# Reshaping a nanobody's grip on a flavodoxin-domain protein

The target is a flavodoxin domain-containing protein from *Corynebacterium*, and the binder is a nanobody. The structures and the judgments of binding below are all computed predictions, with no experiment behind them.

Target sequence: MIHIRFHSVYGSTKYYAEALAQAVGALSIEALDVPIPSDGLPVVILSPVHGPSIAGIKVAQRYHETHPIALVAVGMTLLDVAQKRDQMRSSAPEDCARFYLPGRLDYSQLNPAHRAAMTSLVAFLKAKPLKNANDKSIIVGYNKTVDHVDVDKLKPVIQWAHSAAS

Starting design: EVQLQASGGGFVQPGGSLRLSCAASGSLSSIGVVGWFRQAPGKEREFVSAITTGRSSDSYYADSVKGRFTISRDNSKNTVYLQMNSLRAEDTATYYCAPIDTDDIFSLSYYWGQGTQVTVSS

The predicted pose of the binder on its target:
């Protein structure tokens, strides 16, 4: 049994949080700001990649000394690229496990600020003469629904949760 | 957290030149990519130019400025420069510099400091 805390803007992080709860069993599944009981049980924290910082890292900083913690970032970077970059490494507590899961994005549902940001980013990427696979993925997904959600990618998180709960 | 500040704007006649500066509050090399953007009144923000700030220095330009603008950087001064030559009336805008982060496709929605005004007029 574990605790789950998550934040979700466009739905994919919530989808993963719910799938995880079904797979390992959760005593609680709540928003990031809901306090975690002082029971020493494992905690999985899921948040999307956006903003100047990943919101789940602050929760990990608060509880990592009393609970085993896994941090899960959900975003649109291609999975093998994200795993090599390991963007949370420098800001997350060293004793926290770190995972990345591919998300989804419906460009037609973006708020105006997010749409403008993506338009500007795509204009930059199109100006590059040599584009890597991640650049191409962003460009191709512009103005479309892109769904990279894959529940099978939860397996390492599930394995961590079982191990941490033993 | 590294902040970027644009400066060096002004009034110039068509055909003239200006050099803009984008000063970082910390290590420029840690940012990775710095971009210049501009916004004229009543228009949407548009991409102008970008430069990588790591080991290699690669430069990118929007078609509308290619051949007229040159982006450069000096990591020892933590500054990116935009040399603007052969200026035209349509280059009139507020110019902004911002970090570009391909791992956060929405990063340009919340990084939007004060800009520097460029006015090209006779």
């Amino acid at each position: 049994m574990i605790h789950i805390r998550f934040h979700s803007v466009y739905g994919s992080t919530k989808y993963y949080a719910e799938a995880l709860a079904q797979a390992v069993g959760a005593l609680s599944i709540e928003a990031l700001d809901v306090p975690i009981p002082s029971d020493g049980l494992p905690v999985v924290i899921l948040s999307p990649v956006h903003g100047p910082s990943i919101a789940g890292i602050k929760v990990a900083q608060r509880y990592h000394e009393t609970h085993p913690i896994a941090l899960v970032a959900v975003g649109m970077t291609l999975l093998d690229v994200a795993q090599k970059r390991d963007q949370m490494r420098s800001s997350a507590p060293e004793d926290c496990a770190r995972f990345y899961l591919p998300g989804r994005l419906d460009y037609s549902q973006l708020n105006p600020a997010h749409r403008a940001a993506m338009t500007s980013l795509v204009a930059f990427l199109k100006a590059k003469p040599l584009k890597n696979a991640n650049d191409k993925s962003i460009i191709v997904g512009y103005n479309k629904t892109v769904d990279h959600v894959d529940v099978d990618k939860l397996k390492p998180v599930i394995q961590w949760a079982h191990s941490a709960a033993s | 957290e590294v902040q970027l500040q644009a400066s060096g704007g002004g009034f110039v006649q068509p055909g003239g030149s200006l050099r803009l500066s984008c000063a970082a509050s910390g290590s420029l090399s840690s940012i990775g990519v710095v971009g210049w953007f501009r916004q004229a009144p009543g228009k949407e923000r548009e991409f102008v130019s970008a430069i990588t700030t790591g080991r290699s220095s690669d430069s990118y330009y929007a078609d509308s400025v290619k051949g007229r603008f040159t982006i450069s950087r000096d990591n020892s001064k933590n500054t990116v420069y935009l040399q603007m030559n052969s200026l035209r009336a349509e280059d009139t805008a507020t110019y902004y510099c911002a970090p570009i982060d391909t791992d956060d496709i929405f990063s340009l929605s919340y990084y939007w400091g004060q800009g520097t005004q460029v006015t090209v007029s006779s």

The starting design sat on the target mainly through its third binding loop, CDR3. Binder Phe106 lay deepest in contacts, against target Tyr10, His50, Leu105, Leu110 and His114. Beside it, binder Ile105 met target Met76, Met118 and Leu121, while binder Leu108 met target Ala117, Ser120 and Leu121. Binder Asp103 formed a salt bridge with target Arg85, and binder Asp104 hydrogen-bonded to the backbone of target Gly51. Outside CDR3, binder Val33, Phe47, Ala50 and Tyr60 gathered around target Phe124.

Each variant was compared with the baseline, meaning the best design so far, and replaced it only if its predicted binding was better.

## Leucine in place of Ile105

Carrying leucine in place of Ile105, the binder formed an interaction predicted to match that of the baseline, which stayed as it was. In CDR3, binder Ile105 touched target Met76, Met118 and Leu121. Leucine kept all three and added target Ile138. The two side chains are equally greasy and similar in size, which probably explains the even result.

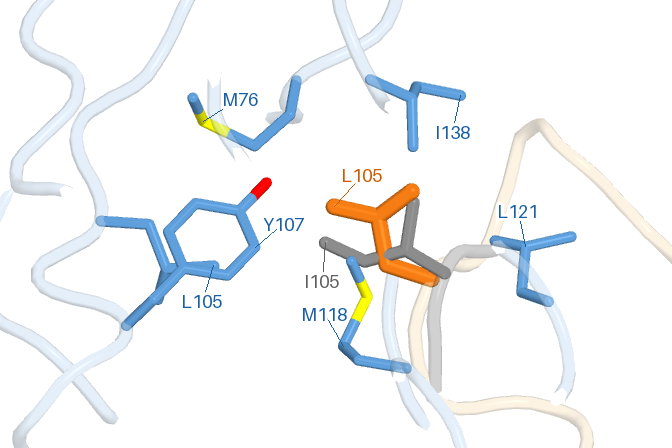
Leucine in place of binder Ile105, near target Met76, Met118, Leu121 and Ile138; the old side chain is gray, the new one orange and the target's residues blue. Throughout, dashed lines are the polar contacts of just the one model drawn; the discussion ignores those that don't recur across predictions.

## Leucine in place of Ile100, serine in place of Asp104

The variant with leucine in place of Ile100 and serine in place of Asp104 had a predicted affinity far lower than the baseline's, so the baseline stood. Leucine at 100 kept target Phe124 and gained Leu121. Binder Asp104 had touched target Val49 and His50 and hydrogen-bonded to the backbone of Gly51; serine kept only a faint contact with His50. Serine's shorter side chain may have cost that anchor, but the two mutations were not separated.

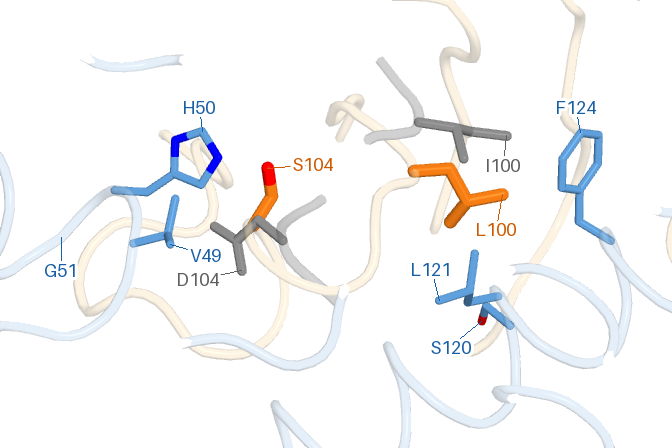
Leucine in place of binder Ile100 and serine in place of binder Asp104, with target Val49, His50, Gly51, Leu121 and Phe124.

## Arginine in place of Ala50, isoleucine in place of Asp104

Were the binder to take on arginine in place of Ala50 and isoleucine in place of Asp104, the predicted result would be a large loss of binding. The baseline was kept. Arginine, in CDR2, still met target Phe124. Isoleucine gave up the hydrogen bond to target Gly51, which its hydrocarbon side chain cannot make, and grazed Leu121 instead. The whole binder also shifted, and binder Val33 lost target Phe124. The shift makes it hard to assign blame to either mutation.

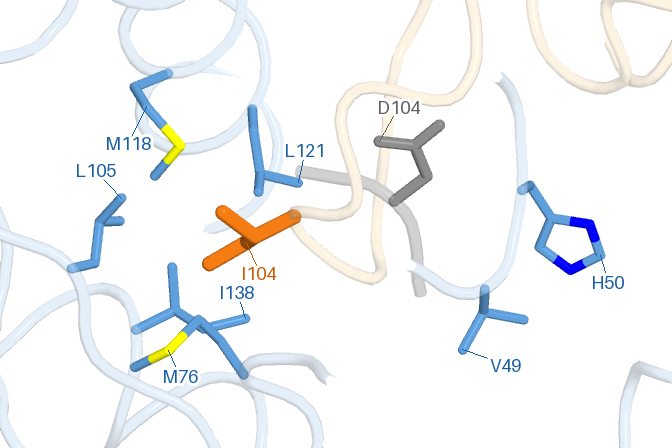
Isoleucine in place of binder Asp104, with target Val49, His50, Met118 and Leu121.

## Leucine in place of Ser107, alanine in place of Ser109

Predicted binding of the target improved after leucine replaced Ser107 and alanine replaced Ser109, and this variant became the new baseline. Binder Ser107 had no steady contact with the target; leucine there rested on target Gly51 and Pro52. Alanine at 109 kept serine's contact with target Ala113. The likely gain is the new greasy surface against Pro52, though the pair was tested only together.

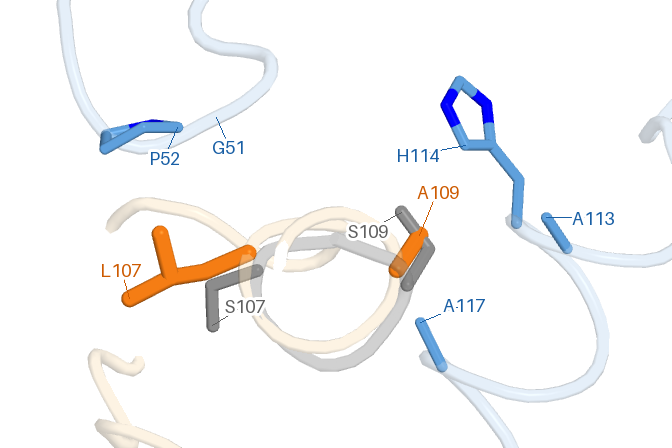
Leucine in place of binder Ser107 and alanine in place of binder Ser109, with target Gly51, Pro52 and Ala113.

## Leucine in place of Ile105, leucine in place of Phe106

Carrying leucine in place of both Ile105 and Phe106, the binder formed an interaction predicted to be weaker than that of the baseline, which was retained. Leucine at 105 again kept its neighbors and added target Ile138. At 106, leucine held target His50, His114 and Met118 but lost Tyr10, Leu105 and Leu110. Because leucine at 105 alone had made little difference in the earlier baseline, the smaller, non-aromatic side chain at 106 is the likelier cause.

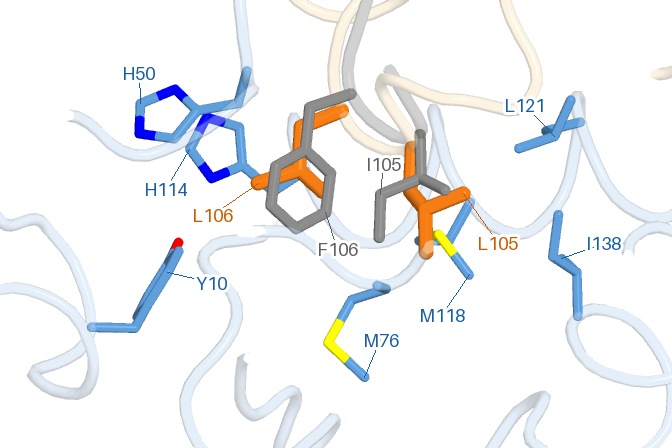
Leucine in place of binder Ile105 and Phe106, with target Tyr10, His50, His114 and Met118.

## Asparagine in place of Asp104

The variant with asparagine in place of Asp104 had a predicted affinity higher than the baseline's, and it became the new baseline. Asparagine kept the contact with target Val49 and the hydrogen bond to the backbone of Gly51, while giving up contact with His50. Asparagine is nearly the same size as aspartate but uncharged, so it may have kept the anchor without the cost of burying a charge.

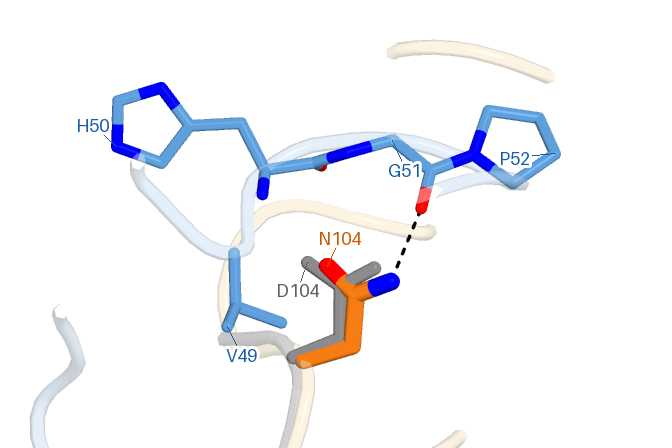
Asparagine in place of binder Asp104, with target Val49, His50 and Gly51.

## Isoleucine in place of Leu108

Were the binder to take on isoleucine in place of Leu108, the predicted result would be no real change in binding. The baseline stayed put. Both side chains touched the same target residues, Ala117, Ser120 and Leu121. As at position 105, exchanging one branched, greasy side chain for another of equal size seems to be tolerated.

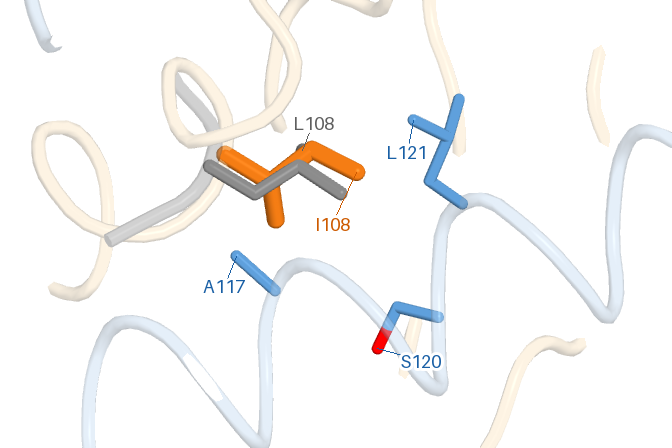
Isoleucine in place of binder Leu108, with target Ala117, Ser120 and Leu121.

## Valine in place of Ile105, phenylalanine in place of Tyr110

Predicted binding of the target deteriorated sharply after valine replaced Ile105 and phenylalanine replaced Tyr110, so the baseline was unchanged. Valine, the smaller side chain, lost target Met76. Phenylalanine kept tyrosine's contacts with target His50, Gly51 and Pro52, but without a hydroxyl it could not keep the hydrogen bond to His114. Either loss could have contributed, and this pair cannot say which mattered more.

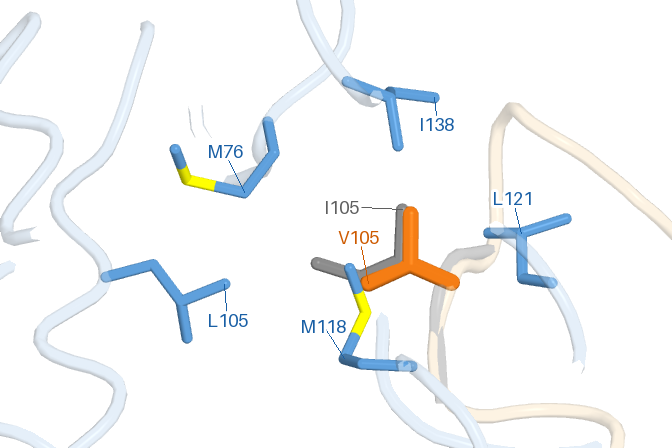
Valine in place of binder Ile105, with target Met76, Met118 and Leu121.

## Valine in place of Ala50, asparagine in place of Phe106

Carrying valine in place of Ala50 and asparagine in place of Phe106, the binder formed an interaction predicted to be far weaker than that of the baseline, which was kept. Neither new residue could be placed with confidence, so their contacts explain nothing directly. Asparagine is small and polar, a doubtful substitute for an aromatic ring among target Tyr10, Leu105 and Leu110. The part played by valine remains unknown.

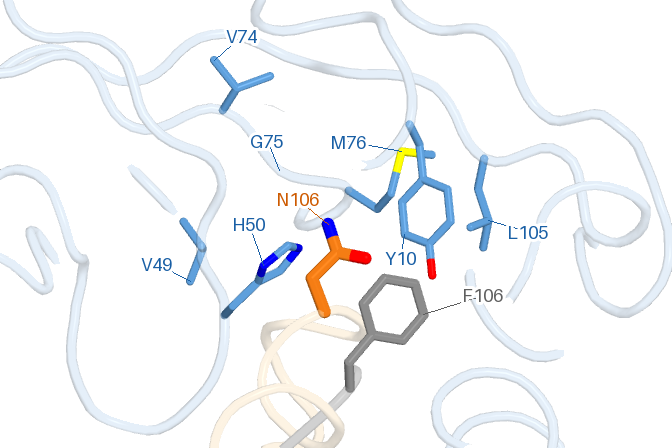
Asparagine in place of binder Phe106, with target Tyr10, His50, Met76 and Leu105.

## Threonine in place of Phe106

The variant with threonine in place of Phe106 had a predicted affinity far lower than the baseline's, which therefore stood. This mutation was made alone, so the loss belongs to position 106. Threonine's placement was again too uncertain to read its contacts. It has neither the size nor the aromatic ring of phenylalanine, and probably could not fill the same space between target Tyr10, His50 and Leu110.

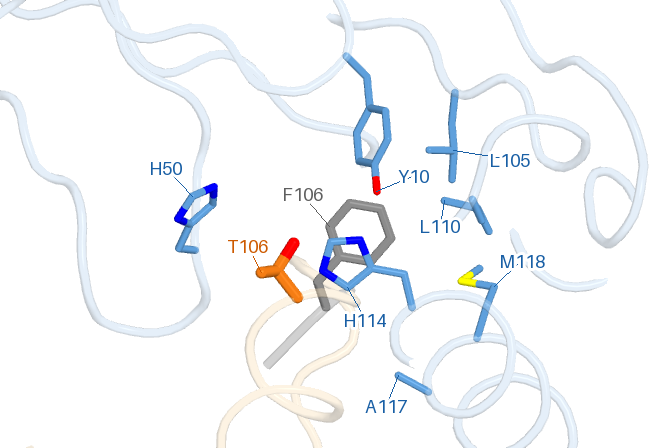
Threonine in place of binder Phe106, with target Tyr10, His50, Leu105, Leu110 and His114.

## Valine in place of Ile105, leucine in place of Phe106

Were the binder to take on valine in place of Ile105 and leucine in place of Phe106, the predicted result would be a large loss of binding. The baseline remained. Valine lost target Met76 but gained Ile138; leucine once more lost Tyr10, Leu105 and Leu110. Both mutations reduced greasy bulk in the middle of CDR3, which may explain the damage, though their shares were not separated.

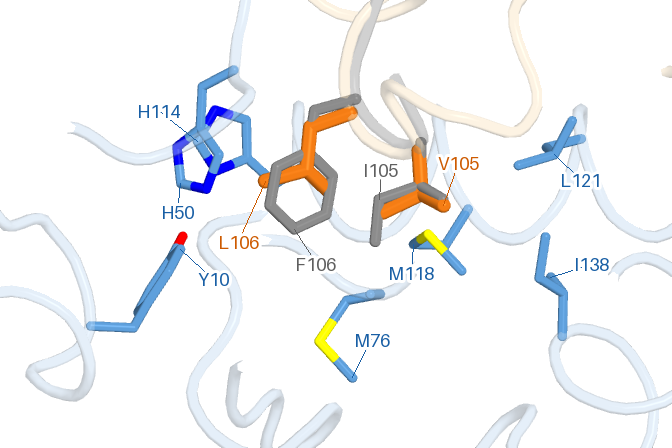
Valine in place of binder Ile105 and leucine in place of binder Phe106, with target Tyr10, Met76, His114 and Ile138.

## Isoleucine in place of Asp103, tyrosine in place of Leu108

Predicted binding of the target deteriorated sharply after isoleucine replaced Asp103 and tyrosine replaced Leu108, and the baseline was not replaced. Isoleucine still touched target Thr77 and Arg85 but, being uncharged, lost the salt bridge with Arg85. Binder Asp101 formed one with Arg85 instead. Tyrosine at 108 lost target Leu121. The contacts do not show which mutation did more harm.

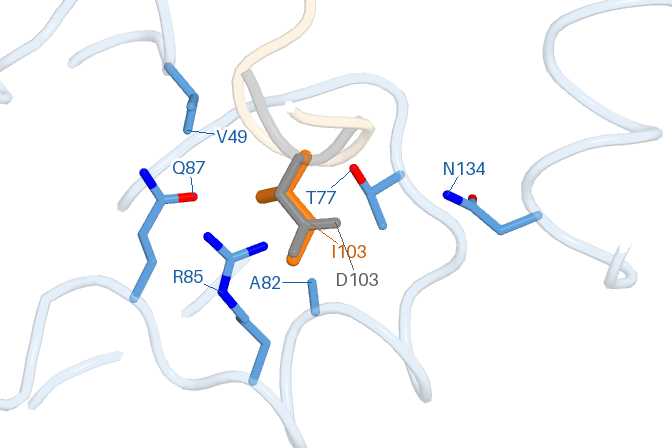
Isoleucine in place of binder Asp103, with target Thr77, Arg85 and Asn134.

## Aspartate in place of Ser56, tyrosine in place of Asp103

Carrying aspartate in place of Ser56 and tyrosine in place of Asp103, the binder formed an interaction predicted to be stronger than that of the baseline, and it took over as the baseline. Position 56, in CDR2, had no steady target contact before or after. At 103, tyrosine gave up the salt bridge with target Arg85 but spread over Thr77, Val81, Arg85 and Asn134. That broad aromatic surface may have outweighed the lost charge pair, although aspartate's share was not tested.

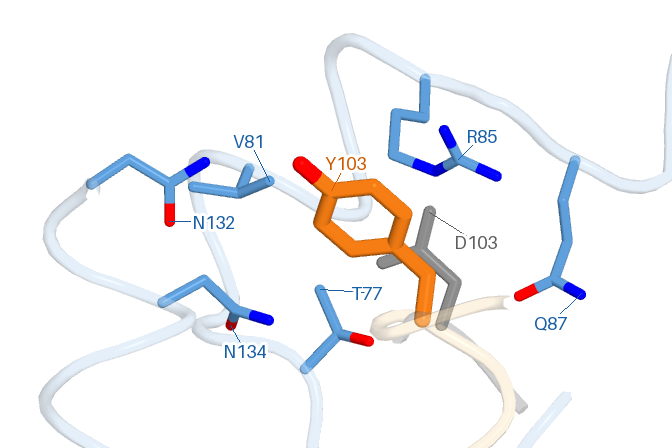
Tyrosine in place of binder Asp103, with target Thr77, Val81, Arg85 and Asn134.

## Arginine in place of Leu108

The variant with arginine in place of Leu108 had a predicted affinity far lower than the baseline's, so the baseline held. Arginine gained hydrogen bonds to target Ser120 and the backbone of Ala117, and still touched Leu121. Those bonds evidently did not compensate in the prediction, perhaps because a charged side chain is costly to bury where a greasy one had been.

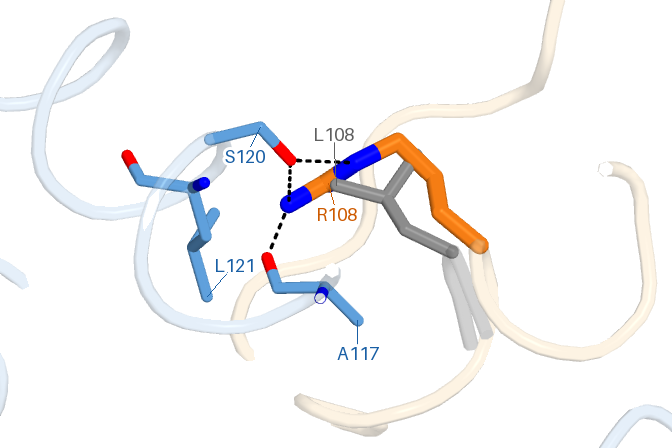
Arginine in place of binder Leu108, with target Ala117, Ser120 and Leu121.

## Threonine in place of Tyr110

Were the binder to take on threonine in place of Tyr110, the predicted result would be a loss of binding. The baseline was left alone. Tyrosine had touched target His50, Gly51 and Pro52 and hydrogen-bonded to His114; threonine kept only Pro52. Its much smaller side chain likely covers too little of this surface.

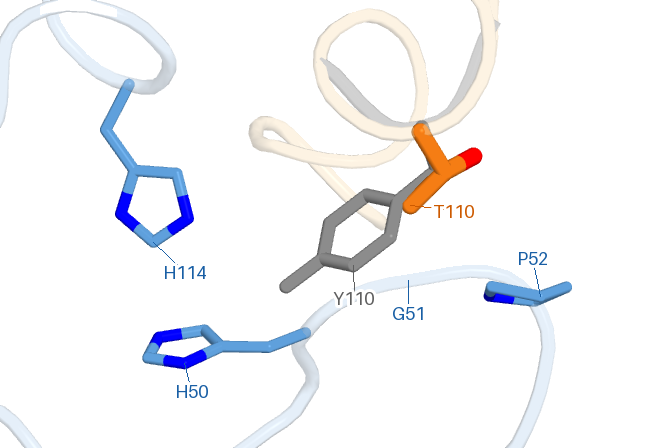
Threonine in place of binder Tyr110, with target His50, Gly51, Pro52 and His114.

## Aspartate in place of Thr102, tryptophan in place of Tyr103

Predicted binding of the target deteriorated sharply after aspartate replaced Thr102 and tryptophan replaced Tyr103, leaving the baseline in place. Aspartate gained a salt bridge with target Arg85 but lay near Asp135, whose like charge may have repelled it. Tryptophan left tyrosine's neighbors for another set, including target Val49, Ala82 and Gln87. The two effects were not separated.

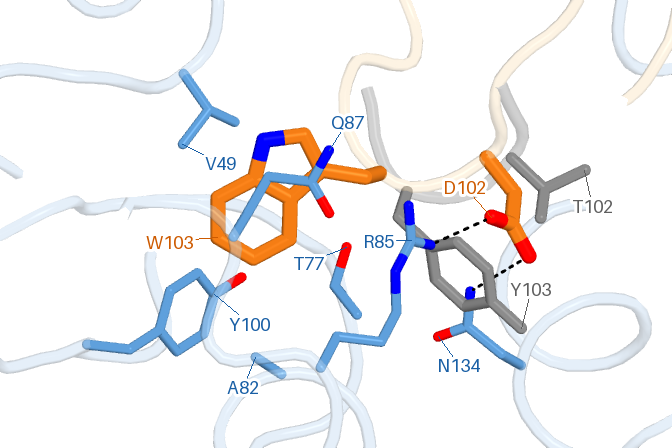
Aspartate in place of binder Thr102 and tryptophan in place of binder Tyr103, with target Val49, Ala82, Arg85 and Asn134.

## The overall best

The best design overall was the last baseline, carrying Asp56, Tyr103, Asn104, Leu107 and Ala109. Its binding was predicted to be far better than that of the starting design.

Final design: EVQLQASGGGFVQPGGSLRLSCAASGSLSSIGVVGWFRQAPGKEREFVSAITTGRDSDSYYADSVKGRFTISRDNSKNTVYLQMNSLRAEDTATYYCAPIDTYNIFLLAYYWGQGTQVTVSS

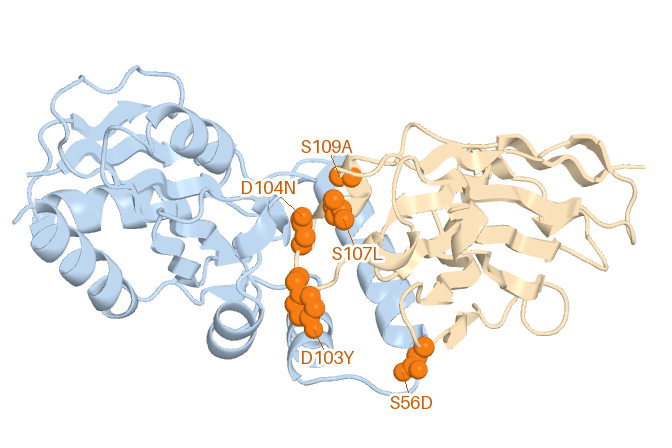
The whole final complex, with the target in pale blue, the binder in pale orange and the side chains that differ from the start as orange spheres.

## What this target wants from a binder

The predictions favor a CDR3 that presents a greasy, partly aromatic surface. Position 106 is the clearest case: keep phenylalanine, since threonine alone was predicted to be very costly and every pair containing a smaller residue there also lost. Position 108 wants leucine or isoleucine, and arginine should be avoided. Position 105 accepts isoleucine or leucine; valine is suspect, though it was tried only in losing pairs.

Position 110 favors tyrosine. Threonine was predicted to be worse, and the hydroxyl may matter too, though phenylalanine was never tested alone. At 104, asparagine did best, holding the backbone of target Gly51; serine and isoleucine each came with another mutation and a large predicted loss.

Tyrosine at 103 and leucine at 107 look favorable, but each arrived with a partner. Alanine at 50, isoleucine at 100 and threonine at 102 are sensible to keep, because their replacements were tested only in losing pairs. Overall, the predictions favor filling the greasy center, keeping the anchor to Gly51, and not counting on new hydrogen bonds or salt bridges to repay a poor fit.